Substitutions in an antibody against a carrier domain-containing protein

The target is a carrier domain-containing protein from Gammaproteobacteria, or possibly one domain of it: MSNETKLMEIIAEILEVDIGELTFNTELNEDLWDSLAVVTFISEVDSNFEKIISPAEVSAAKTVADLLSLVK

The starting antibody Fv, with its heavy and light chains each numbered sequentially, is: VH: QVQLVQSGAEVKKPGASVKVSCKASGYRLSIRLMNWMRQAPGQGLEWMGWIFAPIGITKYADKFQGRVTFTLDTSISTAYMELSRLRSDDTAVYYCARERGGSRVLYYWGQGTLVTVSS VL: DVVMTQSPLSLPVTLGQPASISCRSSQSLLDSNGNTLLHWYLQKPGQSPQLLIYKASNRASGVPDRFSGSGSGTDFTLKISRVEAEDVGVYYCMQSLNDTNTFGQGTKLEIK

Folding the sequences together gives this model.
């Protein structure tokens, strides 16, 4: 499984959407992508990829593609 | 489907402790915040606090600070609330509830657990 | 601590008539993103609470359109345009500003 695929699964869980409906252009809805979602994403990235990413950059992300670019 | 199933009713004596379980299904407990509330007979809802699973932090309402502990066992998808040094006015139905999204809106509720504290 | 005050605490209503419930907070519930963190729940007899309205005015999934929420800042209202028998129960407002939650005292809606 690619890192990108695993990351998409994490994002889909946080957003509570089916993975098949998630695309790189999917916008991060402020109702679902809030401070708790940001902390959850950071925690999941650290746990799954052993990478620490910036809370400020995660909070500023507007699309799924933005999130993926932070985990290189 | 998200479902929260709580442990059965309990009868306790003053001074004892009670531990209520809340088993989650339909999502991974480790990625969500879990709230606990209670409701004394004929009274309103009272928030007790929450546990935020991703980083393991808790917030307790001031009234319960020092008497309540929230824990998780993610291997069996179960959240726990333990209330110690029980007294008769702790008699209540205890609820777990899960948030959805960023407003800590309580979308999913357990069925409630009656705890009766009597001598 | 944010104090939530509901009125009335008891609300007898004739079937088919409108009902209105007020909720007031001790401080503004507007967050830094412009969201109003006030939510409404209904607890029907013998049941767990269920979400009706979130962020002051948004109906939760499956909630009939006869329910509406309004208000901003510190003053909020839940309206039922035409009360039905299934609407009987206790209505609670709840704030979720900051890292704590607080419920109002509840409003018991009954058919008279």
């Amino acid at each position: 499984m690619s890192n990108e695929t695993k990351l998409m699964e994490i994002i889909a869980e946080i957003l509570e959407v089916d993975i098949g409906e998630l695309t790189f252009n999917t916008e991060l809805n402020e109702d679902l992508w809030d401070s708790l979602a940001v902390v959850t994403f950071i925690s999941e990235v650290d746990s799954n990829f052993e990478k620490i990413i910036s809370p400020a950059e995660v909070s500023a992300a507007k699309t799924v593609a933005d999130l993926l670019s932070l985990v290189k | 489907q998200v479902q929260l199933v709580q442990s059965g009713a309990e009868v306790k004596k003053p001074g004892a402790s009670v531990k209520v379980s809340c088993k989650a299904s339909g999502y991974r407990l480790s990625i969500r915040l879990m709230n606990w509330m209670r409701q004394a007979p004929g009274q309103g809802l009272e928030w007790m606090g929450w546990i935020f699973a991703p980083i393991g932090i808790t917030k307790y309402a001031d009234k319960f600070q020092g008497r309540v502990t929230f824990t998780l066992d993610t291997s069996i998808s179960t959240a726990y609330m333990e209330l110690s040094r029980l007294r008769s006015d702790d008699t209540a139905v205890y609820y777990c509830a899960r948030e959805r999204g960023g407003s800590r809106v309580l979308y999913y509720w357990g069925q409630g657990t009656l705890v009766t504290v009597s001598s | 601590d944010v104090v939530m005050t509901q009125s009335p605490l008891s609300l007898p209503v004739t079937l088919g008539q409108p009902a209105s419930i007020s909720c007031r907070s001790s401080q503004s519930l507007l967050d830094s993103n412009g969201n109003t963190l006030l939510h409404w729940y209904l607890q029907k007899p013998g049941q767990s609470p269920q979400l009706l309205i979130y962020k002051a005015s948004n109906r939760a999934s499956g909630v009939p359109d006869r329910f509406s929420g309004s208000g901003s800042g510190t003053d909020f209202t839940l309206k039922i345009s035409r009360v039905e028998a299934e609407d009987v129960g206790v209505y609670y407002c709840m704030q979720s500003l900051n890292d704590t939650n607080t419920f109002g005292q509840g409003t018991k809606l009954e058919i008279k």

Every structure here is computed, and every effect comes from comparing predicted interfaces, not from measurement.

What happens when heavy R32K replaces an arginine in CDR-H1 with lysine? The substitution is predicted to be harmful relative to the starting design, which serves as the reference. Heavy Arg32 hydrogen-bonds to the backbone of target Glu13 and Ile14, and lies against target Glu16 in a salt bridge. Lysine keeps the charge but has fewer hydrogen-bond donors, which may matter in this setting. The variant cannot be placed reliably on the target, so its contacts are unknown.

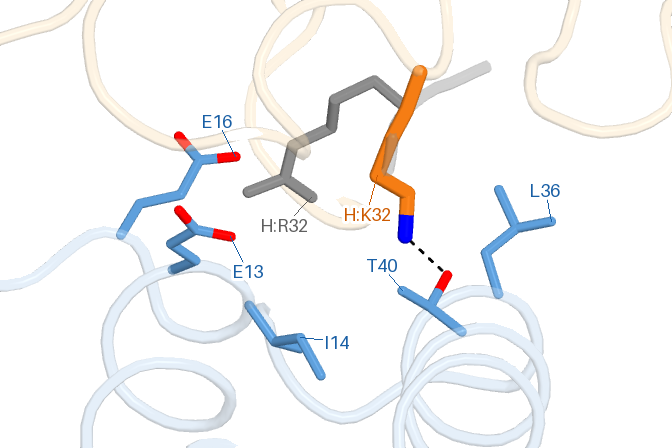
Heavy R32K is shown near target Glu13, Ile14 and Glu16, with the old side chain in gray, the new one in orange and target residues in blue. Throughout, dashed lines are the polar contacts of just the one model drawn; the discussion ignores those that don't recur across predictions.

How do heavy F52W and P54H fare together in CDR-H2? The modelled interface deteriorates. In the reference, heavy Phe52 rests on target Leu36 and Val39, while heavy Pro54 touches target Thr40 and makes a backbone hydrogen bond to target Ser43. Larger rings may crowd this helix, but no dependable pose emerges, and neither substitution can be blamed alone.

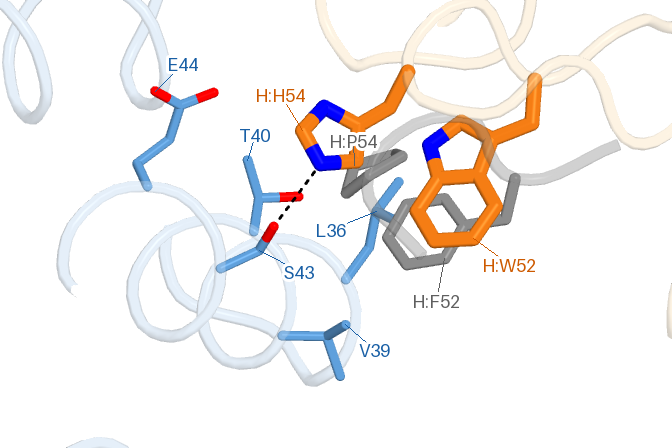
Heavy F52W and P54H appear beside target Leu36, Val39, Thr40 and Ser43.

What about heavy R100N with heavy G102Y, both in CDR-H3? This pair is predicted to be harmful. Heavy Arg100 forms a salt bridge with target Glu16, and the backbone of heavy Gly102 hydrogen-bonds to target Asp31 and Asp34. Asparagine removes a charge and tyrosine adds bulk where the loop comes close to the target. Either could matter, though the new arrangement is too uncertain to tell.

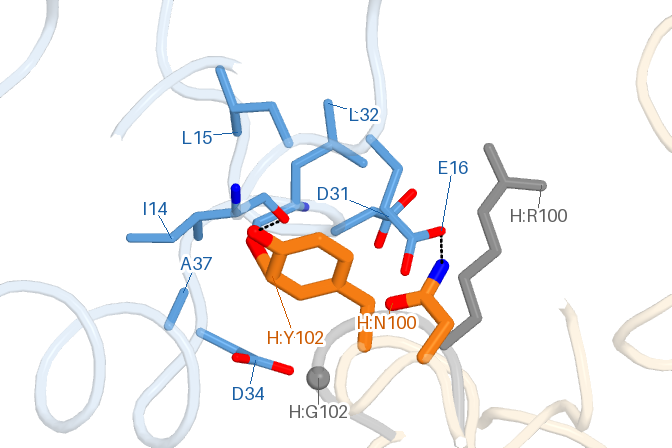
Heavy R100N and G102Y are drawn with target Glu16, Asp31, Leu32 and Asp34.

What does heavy F52M do by itself? Here the modelled interface deteriorates. Methionine is still hydrophobic, but a flexible chain may cover target Leu36 and Val39 less well than a flat, rigid ring. That remains an inference, because the variant has no trustworthy pose.

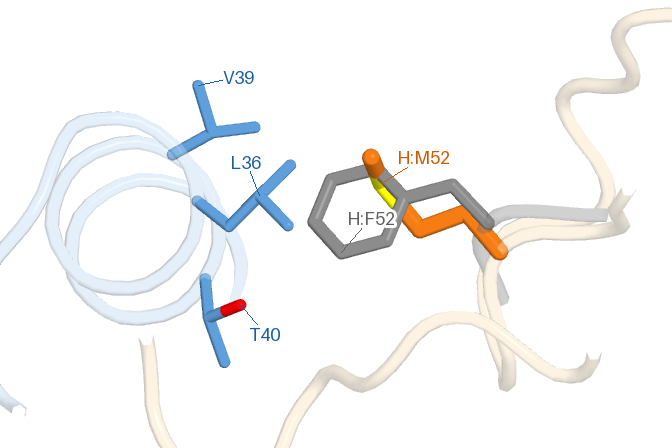
Heavy F52M is laid onto the reference pose beside target Leu36, Val39 and Thr40.

How does heavy F52L combine with heavy R100H? The step is predicted to be harmful. Leucine takes away the aromatic ring facing target Leu36 and Val39, and histidine, usually neutral, is unlikely to preserve the salt bridge to target Glu16. The new contacts cannot be read with confidence, and the two effects cannot be separated.

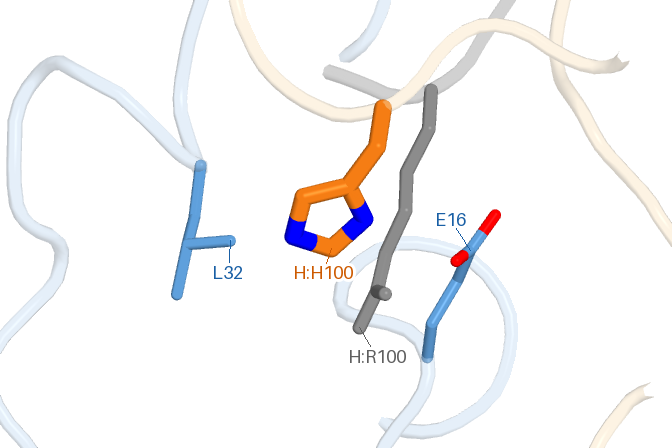
Heavy R100H is shown with target Glu16 and Leu32.

What follows from heavy G102L alone? The modelled interface deteriorates, with no clear placement for the antibody. Glycine has no side chain and can adopt unusual backbone angles, which probably helps CDR-H3 reach target Asp31 and Asp34. Leucine may obstruct that approach or reshape the loop.

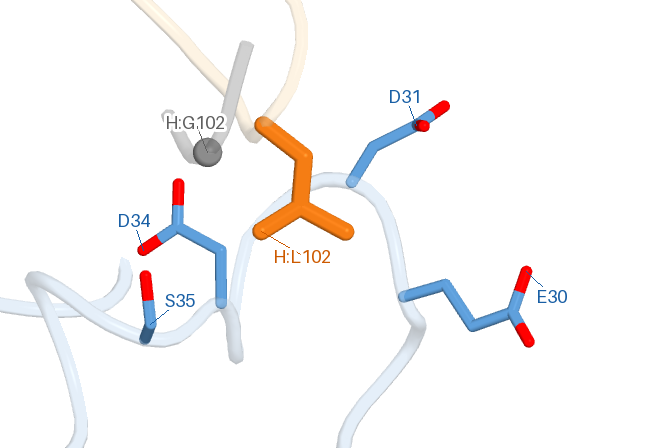
Heavy G102L appears near target Glu30, Asp31, Asp34 and Ser35.

And what of a smaller, charged replacement, heavy G102D? It too is predicted to be harmful, and its pose is uncertain. Aspartate could be repelled by target Asp31 and Asp34. Since uncharged leucine also does harm, however, the simpler inference is that this position needs the compactness or flexibility of glycine.

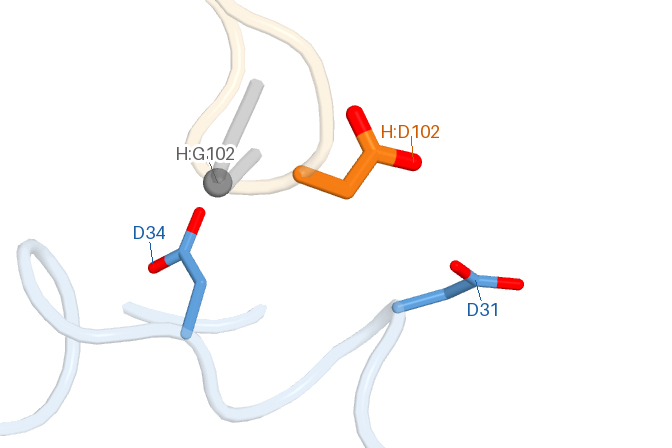
Heavy G102D is drawn beside target Asp31 and Asp34.

What is the effect of light K55Y in CDR-L2? The modelled interface deteriorates, so the starting design is still the reference. Light Lys55 forms a salt bridge with target Asp31, which neutral tyrosine cannot reproduce. Losing that charge pair is a plausible cause, although no reliable pose shows what the tyrosine does.

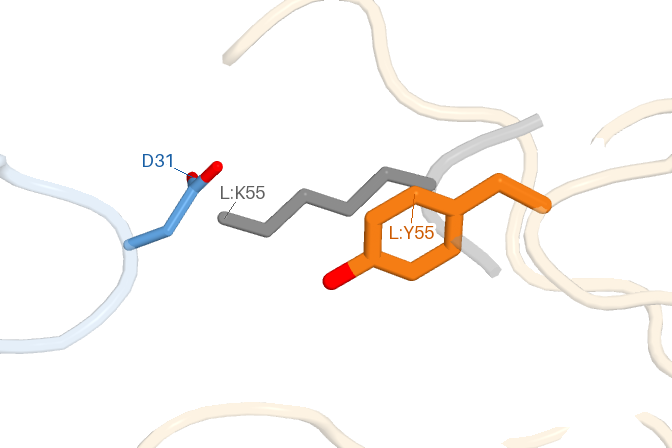
Light K55Y is shown with target Asp31.

What comes of heavy L33Q in CDR-H1? The modelled interface improves, and this variant becomes the reference. Heavy Gln33 lies against target Leu36 as the leucine does, so the visible differences are elsewhere. Heavy Glu99 now touches target Leu36, heavy Arg100 meets target Leu32, and the backbone of heavy Gly101 hydrogen-bonds to target Glu16. Meanwhile heavy Arg32 and Arg100 lose their salt bridges to target Glu16, and heavy Ile31 leaves target Thr40. Glutamine, with its polar tip, may let the neighbouring CDR-H3 settle differently while its carbon stem keeps the original contact.

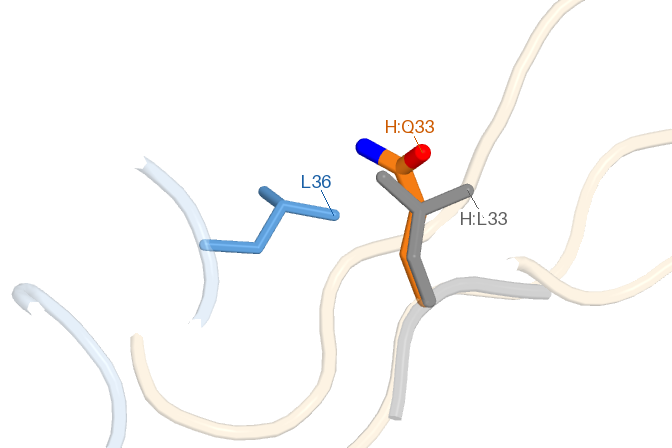
Heavy L33Q appears next to target Leu36.

With heavy Gln33 in place, how do heavy R32K and P54I fare? Together they are predicted to be very helpful, and both are carried into the new reference. Heavy Lys32 keeps the hydrogen bond to the backbone of target Ile14 and the contact with target Glu16, but gives up the bond to target Glu13 and the packing against Ile14. Heavy Ile54 trades proline's backbone hydrogen bond to target Ser43 for packing against target Ser43 and Glu44, while heavy Ile31 loses contact with that glutamate.

The branched isoleucine may fit the helix surface better. It is tempting to give it all the credit, since heavy R32K alone is harmful in the starting design, but heavy position 33 has also changed, and neither substitution is isolated in this background.

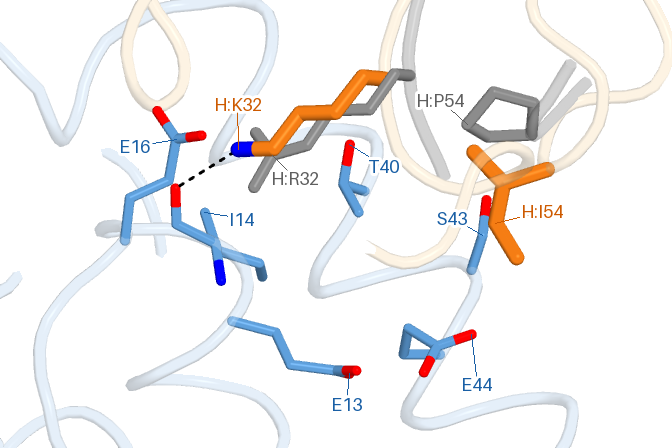
Heavy R32K and P54I are drawn with target Glu13, Ile14, Glu16, Ser43 and Glu44.

What does light L37W bring to CDR-L1? The modelled interface deteriorates sharply. Light Leu37 has no consistent contact with the target, whereas tryptophan reaches target Asp34. Heavy Lys32 also gains a salt bridge to target Glu16, but heavy Gly102 loses a backbone-to-backbone hydrogen bond with target Leu32. The large ring may disturb the seating of CDR-H3, at a cost the added contacts do not repay.

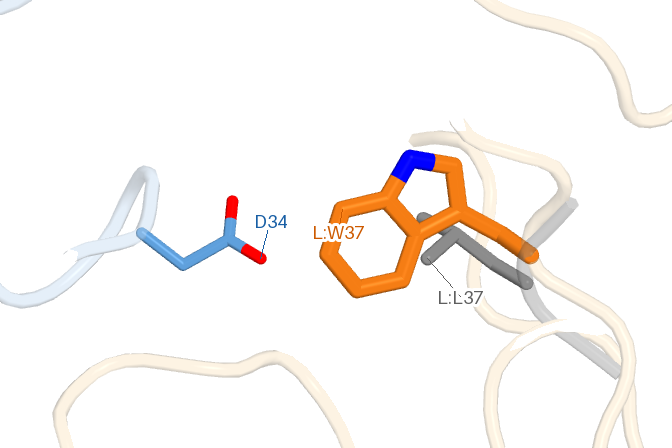
Light L37W is shown beside target Asp34.

How does the reference respond to heavy R100I? The substitution is predicted to be very harmful. Heavy Arg100 now rests against target Leu32, so a hydrophobic replacement might look reasonable, yet the variant finds no convincing pose. Arginine's reach, or its positive charge near an acidic surface, may be what the shorter, branched isoleucine lacks.

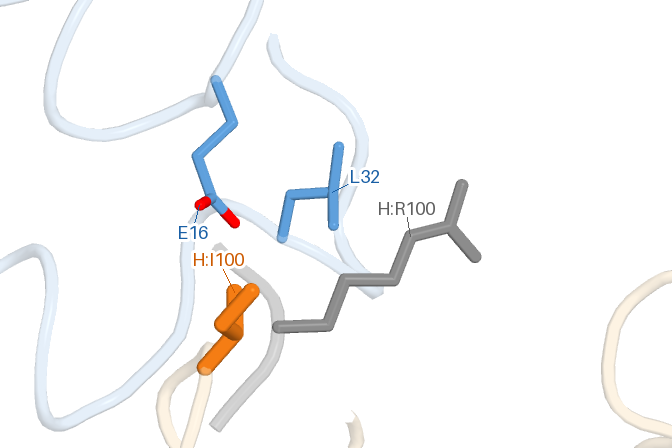
Heavy R100I is overlaid on the reference pose near target Glu16 and Leu32.

What if heavy Y107A in CDR-H3 accompanies light L37W? The modelled interface deteriorates greatly. Neither tyrosine nor alanine at heavy position 107 keeps a contact with the target, and light Trp37 only grazes target Asp34. A close approach of like charges, between light Asp31 and target Asp34, disappears without rescuing the design. The tryptophan is already harmful alone, so this step cannot establish the alanine's share.

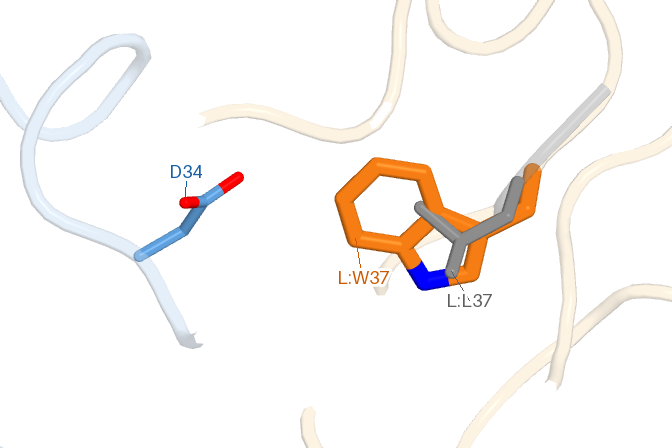
Light L37W, one of this step's two substitutions, appears with target Asp34.

What results from heavy A53G in CDR-H2 and light N98G in CDR-L3? The combination is predicted to be strongly harmful. Neither position has a lasting contact with the target before or after. Even so, heavy Gly101 loses its backbone hydrogen bond to target Glu16, and heavy Gly102 loses one to the backbone of target Ala37. Added glycines may loosen the surrounding loops, but the contacts do not show how the effect reaches CDR-H3 or which substitution causes it.

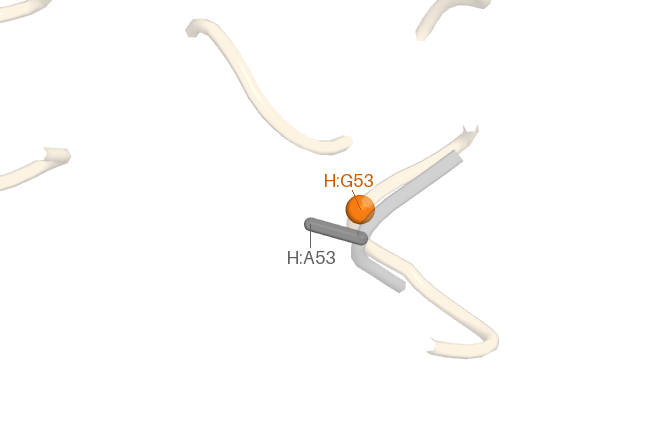
Heavy A53G is shown with no target residue close enough to draw.

What does heavy Y107A do on its own? The modelled interface deteriorates markedly, although neither side chain steadily touches the target. Heavy Gly101 loses its bond to target Glu16, and heavy Gly102 exchanges its bond with target Leu32 for bonds to target Asp31 and Asp34. Heavy Phe52 leaves target Val39, while heavy Ile31 regains target Thr40. This partly resembles the starting arrangement, suggesting that the tyrosine supports the shape CDR-H3 has in the reference.

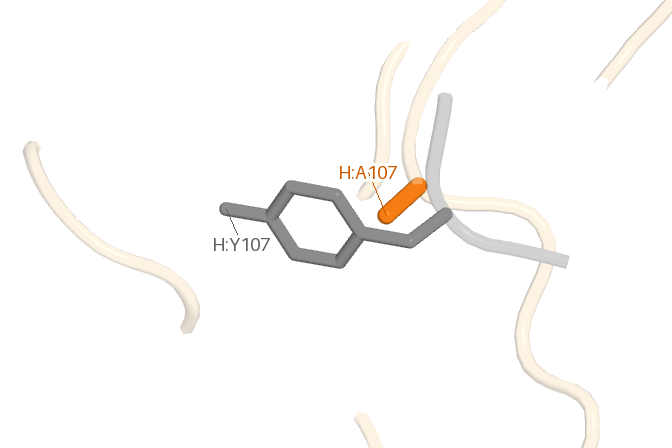
Heavy Y107A is drawn without target residues, as none lies near enough.

How does heavy R100I behave alongside heavy L106I, also in CDR-H3? The pair is predicted to be very harmful, and the pose is unresolved. The arginine that meets target Leu32 is gone, while heavy Leu106 has no regular target contact to lose. Heavy R100I alone does great harm, and the second isoleucine evidently does not make up for it.

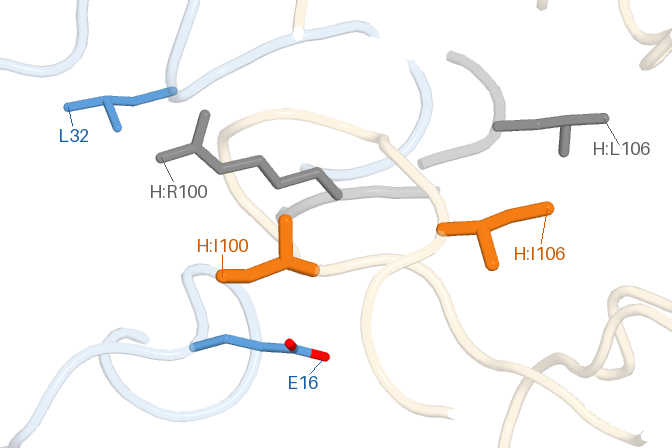
Heavy R100I and L106I appear with target Glu16 and Leu32.

What happens when heavy I57A in CDR-H2 is paired with heavy R100I? Again the modelled interface deteriorates severely, leaving no dependable pose. Heavy Ile57 makes no persistent contact with the target in the reference. Losing heavy Arg100 could account for the result, so little can be concluded about the alanine itself.

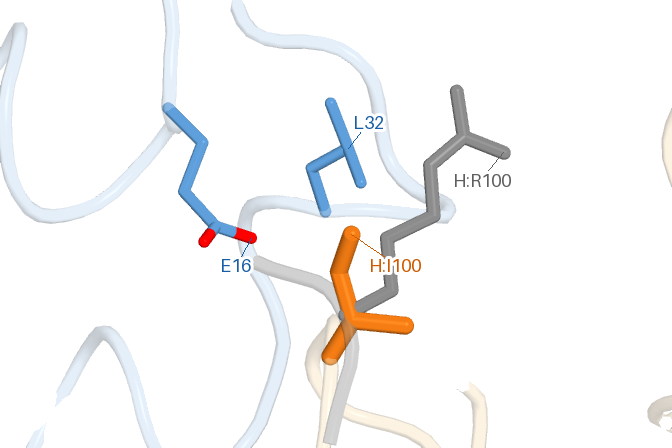
Heavy R100I from this pair is laid onto the reference pose beside target Glu16 and Leu32.

What is the effect of heavy K32Y together with light N35Y in CDR-L1? This step is predicted to be highly harmful. Heavy Lys32 bonds to the backbone of target Ile14 and lies against target Glu16, while light Asn35 only brushes target Asp34. The tyrosines remove a positive charge and add bulk near acidic residues. Either might be responsible, and the variant's contacts are too uncertain to decide.

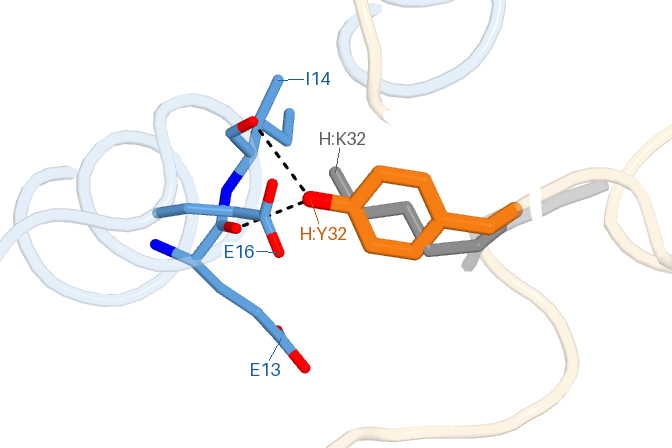
Heavy K32Y is shown near target Glu13, Ile14 and Glu16.

The best design overall carries heavy R32K, L33Q and P54I: VH: QVQLVQSGAEVKKPGASVKVSCKASGYRLSIKQMNWMRQAPGQGLEWMGWIFAIIGITKYADKFQGRVTFTLDTSISTAYMELSRLRSDDTAVYYCARERGGSRVLYYWGQGTLVTVSS VL: DVVMTQSPLSLPVTLGQPASISCRSSQSLLDSNGNTLLHWYLQKPGQSPQLLIYKASNRASGVPDRFSGSGSGTDFTLKISRVEAEDVGVYYCMQSLNDTNTFGQGTKLEIK

Its modelled interface improves greatly on that of the starting design, although the prediction is only moderately confident.

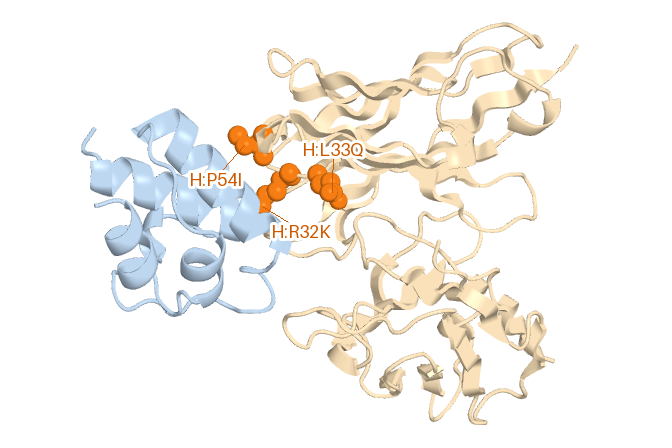
The whole final complex is shown with the target in pale blue, the antibody in pale orange and the side chains of heavy R32K, L33Q and P54I as orange spheres.

For this target, the predictions favor positive side chains facing its acidic residues. Heavy Arg28 pairs with target Glu13 and Glu44, heavy Arg98 with target Glu16, and light Lys55 with target Asp31 and Asp34, though only the lysine is tested by substitution. They also favor arginine at heavy position 100 and a basic residue at heavy position 32, where lysine is supported only in company with heavy Gln33 and Ile54.

Along the target helix from Leu36 to Glu44, the favored design relies on packing. Heavy Gln33 meets target Leu36, aromatic heavy Phe52 and aliphatic heavy Ile55 cover target Val39, and heavy Ile54 rests on target Ser43 and Glu44. In CDR-H3 the backbone appears to matter, with heavy Gly101 bonding to target Glu16 and heavy Gly102 to target Leu32, Leu36 and Ala37.

The predictions argue against adding a side chain at heavy Gly102, replacing heavy Phe52, neutralizing heavy Arg100 or light Lys55, and putting tryptophan at light position 37. They also favor keeping heavy Tyr107, which seems to support the interface without steadily touching the target.